Researcher: The target is the glutamate mutase sigma subunit from Fusobacterium nucleatum subsp. nucleatum: MAKKKIVIGVIGSDCHTVGNKIIHNKLEESGFDVVNIGALSPQIDFINAALETNSDAIIVSSIYGYGELDCQGIREKCNEYGLKDILLYIGGNIGSSNEKWENTEKRFKEMGFDRIYKPGTPIEETIIDLKKDFKI

The starting nanobody, numbered sequentially along its chain, is: QLQLVESGGGLVQAGGSLRLSCTASGSSAVMGWFRQGPGKEREFVASIGRYLGTTYYVDSVKGRFTISRDNAKNTLYLQMNSLKSEDTAVYYCAANPPLGGTQAEHWGKGTRVTVSS

Folding the sequences together gives this model.
Amino acid sequence: MAKKKIVIGVIGSDCHTVGNKIIHNKLEESGFDVVNIGALSPQIDFINAALETNSDAIIVSSIYGYGELDCQGIREKCNEYGLKDILLYIGGNIGSSNEKWENTEKRFKEMGFDRIYKPGTPIEETIIDLKKDFKI
Amino acid sequence: QLQLVESGGGLVQAGGSLRLSCTASGSSAVMGWFRQGPGKEREFVASIGRYLGTTYYVDSVKGRFTISRDNAKNTLYLQMNSLKSEDTAVYYCAANPPLGGTQAEHWGKGTRVTVSS
Repeated sequence: MAKKKIVIGVIGSDCHTVGNKIIHNKLEESGFDVVNIGALSPQIDFINAALETNSDAIIVSSIYGYGELDCQGIREKCNEYGLKDILLYIGGNIGSSNEKWENTEKRFKEMGFDRIYKPGTPIEETIIDLKKDFKI
Repeated sequence: QLQLVESGGGLVQAGGSLRLSCTASGSSAVMGWFRQGPGKEREFVASIGRYLGTTYYVDSVKGRFTISRDNAKNTLYLQMNSLKSEDTAVYYCAANPPLGGTQAEHWGKGTRVTVSS
């Protein structure tokens, strides 16, 4: 069977790359094909990469703290370009110490993310979820 | 902010060739060429993806124009052969059009191509 293909990147004006490279390597080690678009990526770069490569999932990283702003409208944009069922995950430094995690998680779910990871979540949890969501 | 600078436009006789270049200040997943003829709306010409090099062309240029990109130099090219008077337009480099789409987030200033009979 063909390997599942995953687009990964760091959204917005965020130039953090170390975590992105670690995620890339862990996903490849787990048997996924990875399309890594890098840092400083607008929403449309994730979508165009997924379209060109026929990818099965998009995993967004947000490290600098603007993830909620950078991600507004992303599911609608996926739908507009024919990616309506694509899996969409987000992690990194999202949320705020000024509110409960459940509020952050709810807002990202309302944006259309299928999985939302609090800061510090090990990548192994994401890999388990990917296998569950891909039914593999 | 992504900056796009086109070059290579000029005056050419019908049947001739030109090569357009566009240098980008950063990368994007899709780059493309659009053009605006006199009194017309801007129209899609060609696009190319970063990861597989997948290309799309409007029917009127297929077989005559070739889009290519050099990802290491962030440079986009359009080789235009067998030029016709209807190819006369300002040609714009664009970043992040939807695949085969008619809208883009960033545009260059354009380079003028005039095809004389």

Modeller: However plausible, the structures and binding effects here are all predictions, not measurements.

Researcher: What does P98Y, in the binder's CDR3 loop, do?

Modeller: The mutant performs about the same as the starting design in silico. Proline rests against target Y81, and tyrosine also reaches target I44. However, binder P97 and L99 lose their backbone hydrogen bonds to target N48, which may cancel the gain. The starting sequence remains the working design.

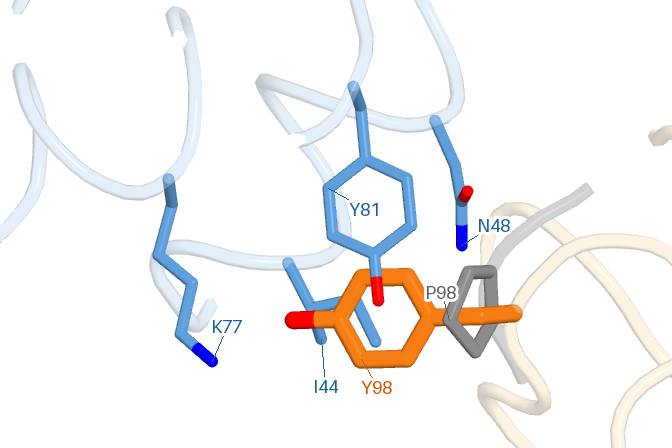
P98Y, with the old side chain in gray, the new one in orange, and target I44, N48, K77 and Y81 in blue. In every panel, a dashed line is a polar contact in that particular model; the description keeps to bonds found in a majority of the models.

Researcher: And T54D, in CDR2?

Modeller: It is expected to be a far weaker binder. Threonine lies against target E52 and hydrogen-bonds to it through the backbone. The mutant has no reliable pose, but aspartate would plausibly be repelled by that glutamate.

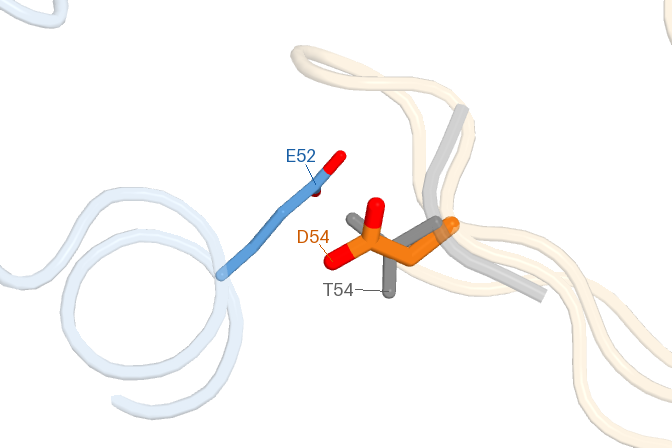
T54D beside target E52.

Researcher: What about G53K, next door?

Modeller: This one underperforms in silico. Lysine keeps glycine's backbone hydrogen bond to target E52 but forms no salt bridge, while binder L99 loses its backbone bond to target N48. A nearby opposite charge does not guarantee a pairing.

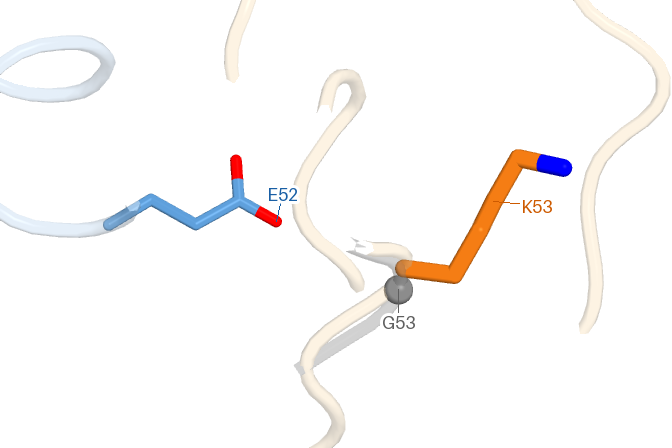
G53K with target E52.

Researcher: How does Y51M, also in CDR2, fare?

Modeller: It underperforms by a wide margin in silico. Tyrosine covers a hydrophobic patch of target V35, I37 and A49, with its backbone bonded to target E52. With methionine, the binder cannot be placed confidently. A flexible chain may be a poor substitute for a flat ring here.

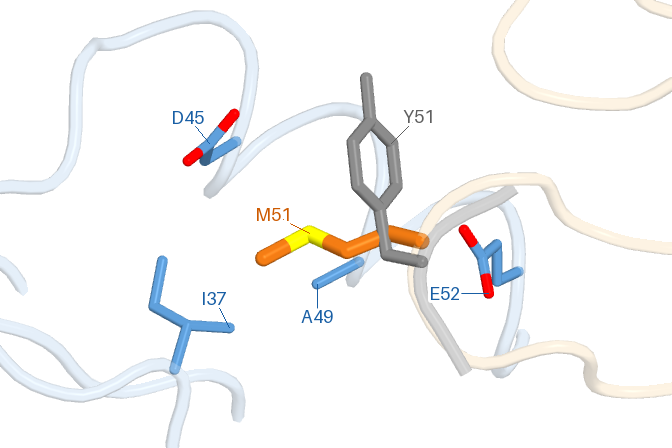
Y51M, with the old binder laid onto the new pose and target I37, D45, A49 and E52 drawn.

Researcher: What happens with L52N?

Modeller: A weaker binder is expected. Binder L52 touches target E52 and T53 and makes a backbone hydrogen bond to that glutamate. Asparagine keeps the glutamate contacts and adds a bond to its backbone, and binder Y51 now touches it too. The contact with target T53 disappears, though, so leucine's nonpolar packing may be worth more than the extra bond.

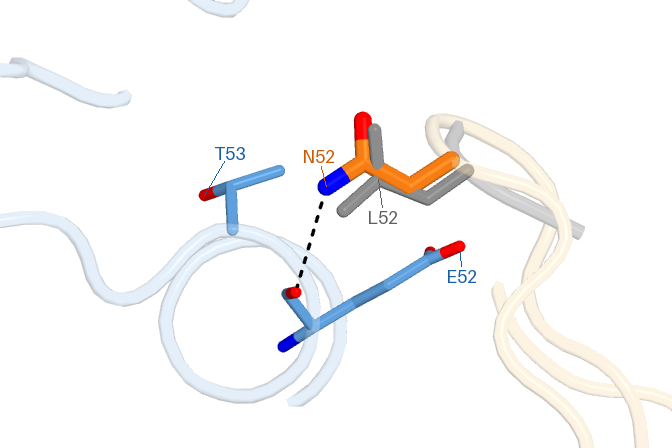
L52N alongside target E52 and T53.

Researcher: Over in CDR1, what about V30S?

Modeller: In silico, it falls far short of the working design. Valine sits against N48 on a target helix. The mutant's placement is uncertain, but serine is probably too small and polar to supply that packing.

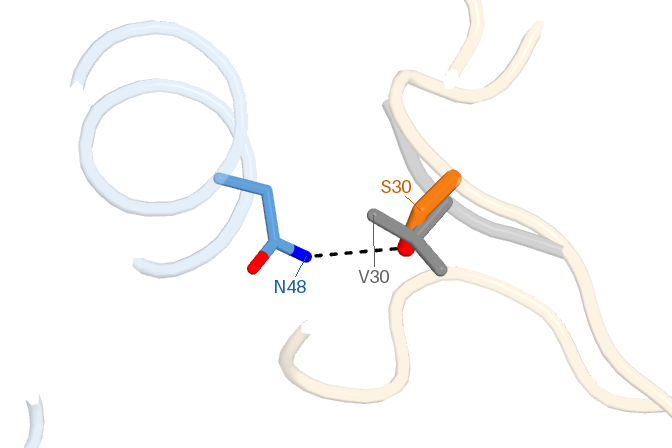
V30S next to target N48.

Researcher: And N96V, in CDR3?

Modeller: This mutant is expected to bind much more weakly. Asparagine contacts target I44 and hydrogen-bonds to target D45. No dependable pose emerges with valine, whose branched side chain cannot make that bond and may distort the loop.

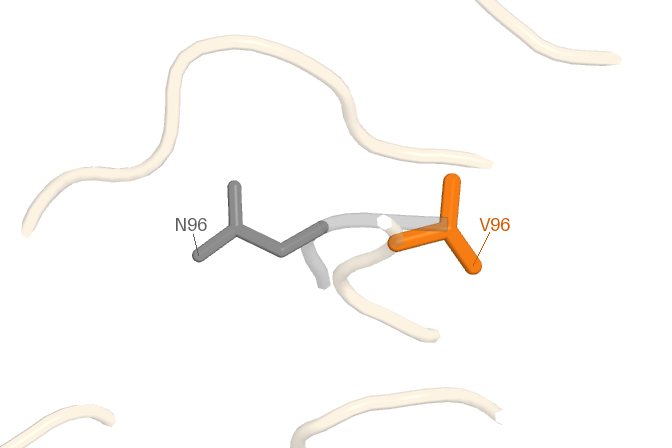
N96V, with the old binder overlaid on the new pose and no target residue close enough to draw.

Researcher: What does N96G do there?

Modeller: It also underperforms heavily in silico, again without a trustworthy pose. Glycine removes the side chain that meets target I44 and D45. Together, the two mutants suggest that asparagine's shape and polarity suit this position, and it stays.

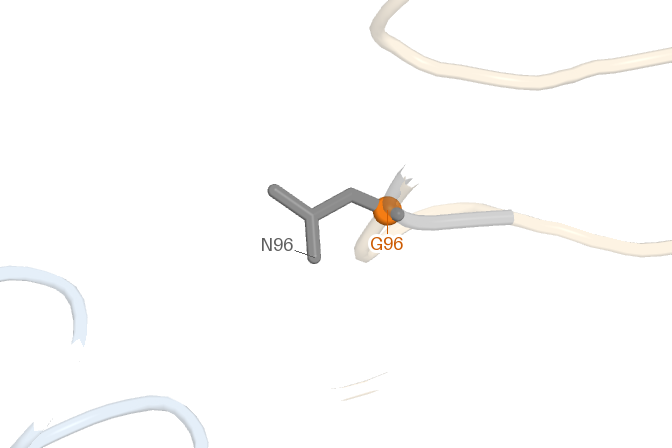
N96G, with the old binder superimposed on the new pose and no target residue within drawing range.

Researcher: Back in CDR2, how does L52R compare?

Modeller: It is expected to be a weaker binder. Arginine could in principle pair with target E52, but the pose is too uncertain to show that. As with asparagine, giving up leucine's nonpolar contact with target T53 may be the cost.

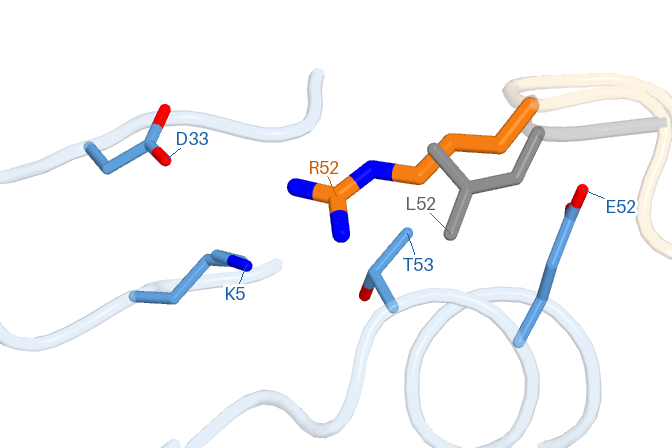
L52R with target K5, D33, E52 and T53.

Researcher: And R50H?

Modeller: The mutant underperforms in silico. Binder R50 makes a backbone hydrogen bond to target E52, which histidine could also offer, yet the mutant finds no convincing pose. The contacts do not explain this result.

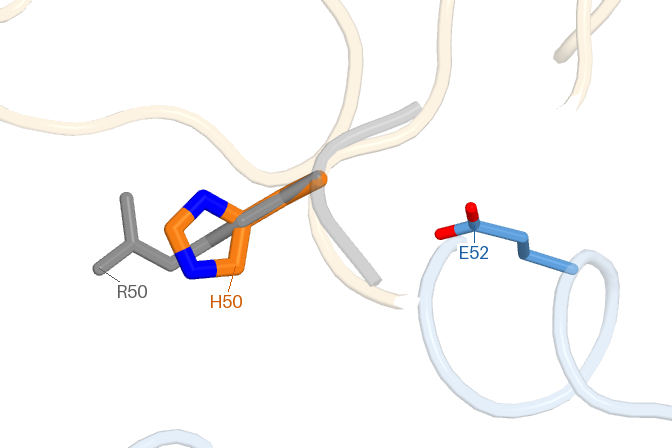
R50H near target E52.

Researcher: What comes of Y51F?

Modeller: It outperforms the starting sequence in silico and becomes the working design. Phenylalanine retains the contacts with target V35, I37 and A49 and the backbone bond to target E52, and adds target N36 and T53. Binder R50 now lies against target I37 and hydrogen-bonds to its backbone. Taken with methionine, this suggests the patch prefers an aromatic ring, which settles in better without a polar hydroxyl.

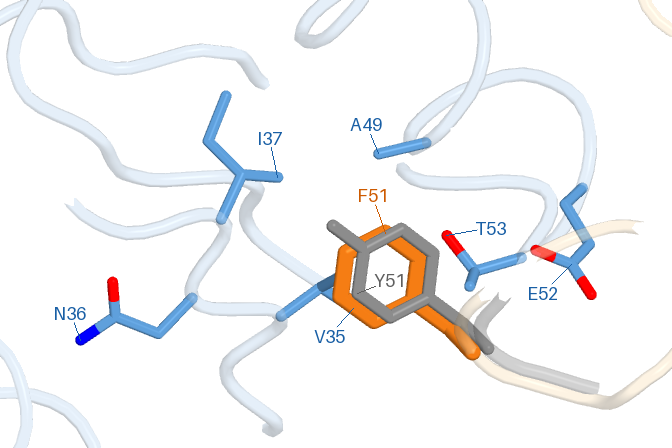
Y51F among target V35, N36, I37, A49, E52 and T53.

Researcher: With F51 in place, what does L99Y do in CDR3?

Modeller: Expected binding is about unchanged, so leucine stays. Both side chains contact target L51 and E52. Tyrosine adds packing against target N48 and a hydrogen bond to E52, but gives up the backbone bond to N48. Elsewhere, binder N96 gains a bond to target D45, while binder T54 loses one to target E52. The exchanges appear to balance.

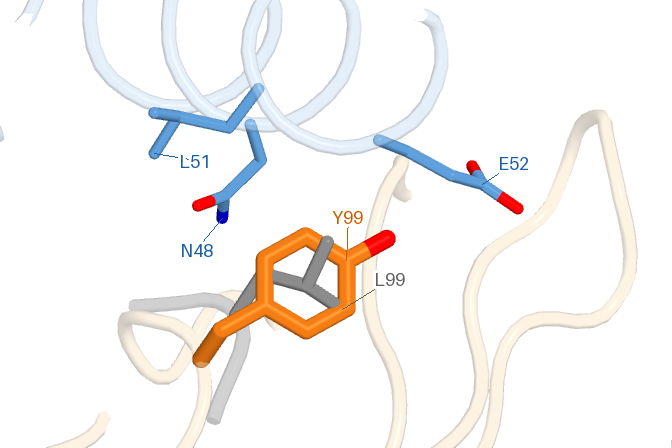
L99Y with target N48, L51 and E52.

Researcher: How about P97L?

Modeller: A stronger binder is expected, making Y51F/P97L the working design. Proline and leucine both form a backbone hydrogen bond to target N48, so the contacts offer no explanation. Removing proline's ring might let the loop sit more comfortably.

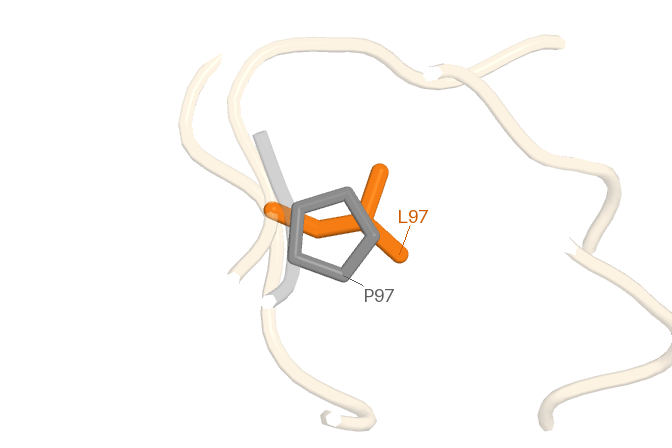
P97L, with no target residue near enough to be shown.

Researcher: And P98Y on this background?

Modeller: This time it outperforms the working design in silico and is carried forward. Where proline touches only target Y81, tyrosine spans target I44, I47 and Y81, now without costing the backbone bonds to target N48. Neighbouring binder L97 may help the loop accommodate the ring, although F51 is also new since the earlier attempt, so neither can take sole credit.

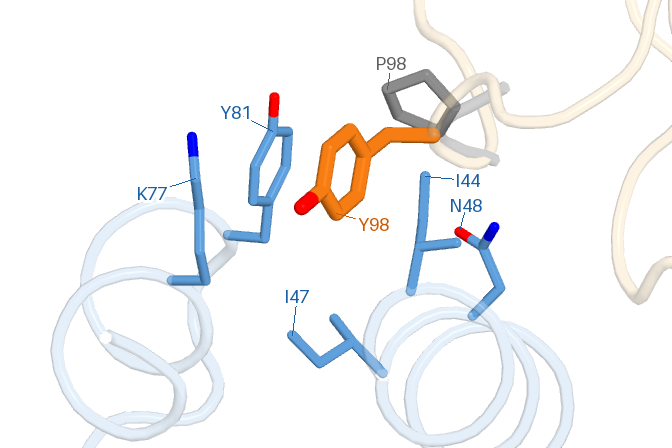
P98Y amid target I44, I47, N48, K77 and Y81.

Researcher: What does A29R do in CDR1?

Modeller: It underperforms severely in silico. Alanine fits against target D45 and makes a backbone hydrogen bond to it, whereas arginine only grazes target P42 and D45. Binder R50 gains a salt bridge to D45 but loses its bond to the backbone of target I37. Binder F51 trades packing against target T53 for E52, and binder T54 loses a hydrogen bond to that glutamate. The bulky arginine seems to shift the whole interface, and alanine is retained.

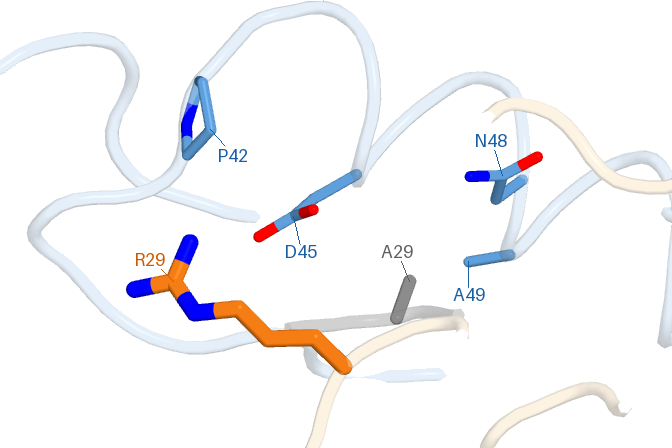
A29R with target P42, D45, N48 and A49.

Researcher: And G49K, in CDR2?

Modeller: Far weaker binding is expected, so the change is dropped. Glycine only brushes target E52, and the mutant has no reliable placement. There may be no room for lysine, or the loop may need glycine's backbone freedom.

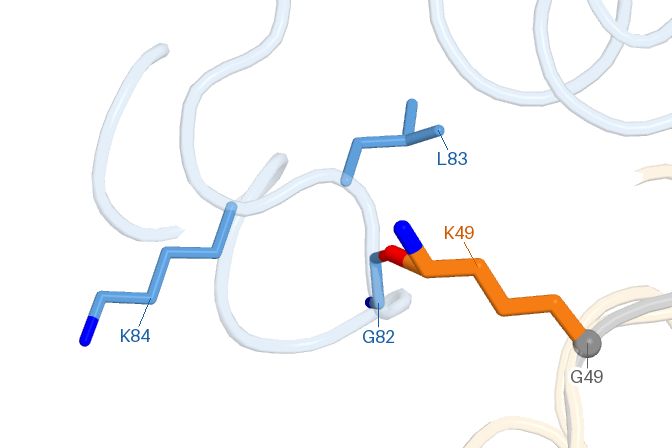
G49K, with the old binder laid over the new pose and target G82, L83 and K84 drawn.

Researcher: Which design is best overall?

Modeller: Y51F/P97L/P98Y, which far outperforms the start in silico and has a confidently predicted interface: QLQLVESGGGLVQAGGSLRLSCTASGSSAVMGWFRQGPGKEREFVASIGRFLGTTYYVDSVKGRFTISRDNAKNTLYLQMNSLKSEDTAVYYCAANLYLGGTQAEHWGKGTRVTVSS

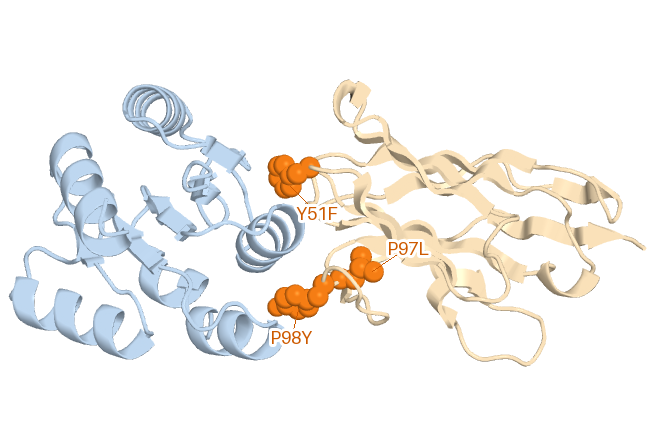
The whole final complex, with the target in pale blue, the binder in pale orange and the side chains that differ from the start as orange spheres.

Researcher: What does this target want from a binder?

Modeller: The predictions favor backbone hydrogen bonds flanked by hydrophobic packing. Binder positions 50 to 54 hold target E52 through their backbone, positions 97 and 99 do the same for target N48, and position 29 for target D45.

Among the binder's side chains, they favor phenylalanine at 51 for the target's V35, I37 and A49 patch, and leucine at 97 with tyrosine at 98, whose ring meets target I44, I47 and Y81. They also favor keeping small A29 and G49, nonpolar V30 and L52, neutral polar T54 and N96, and R50, which reaches target I37. Position 99 accepts leucine or tyrosine.

They disfavor an acid at 54, losing the ring at 51, polar replacements at 30 or 52, and long, positively charged side chains at 29, 49, 52 or 53, despite the acidic target residues nearby.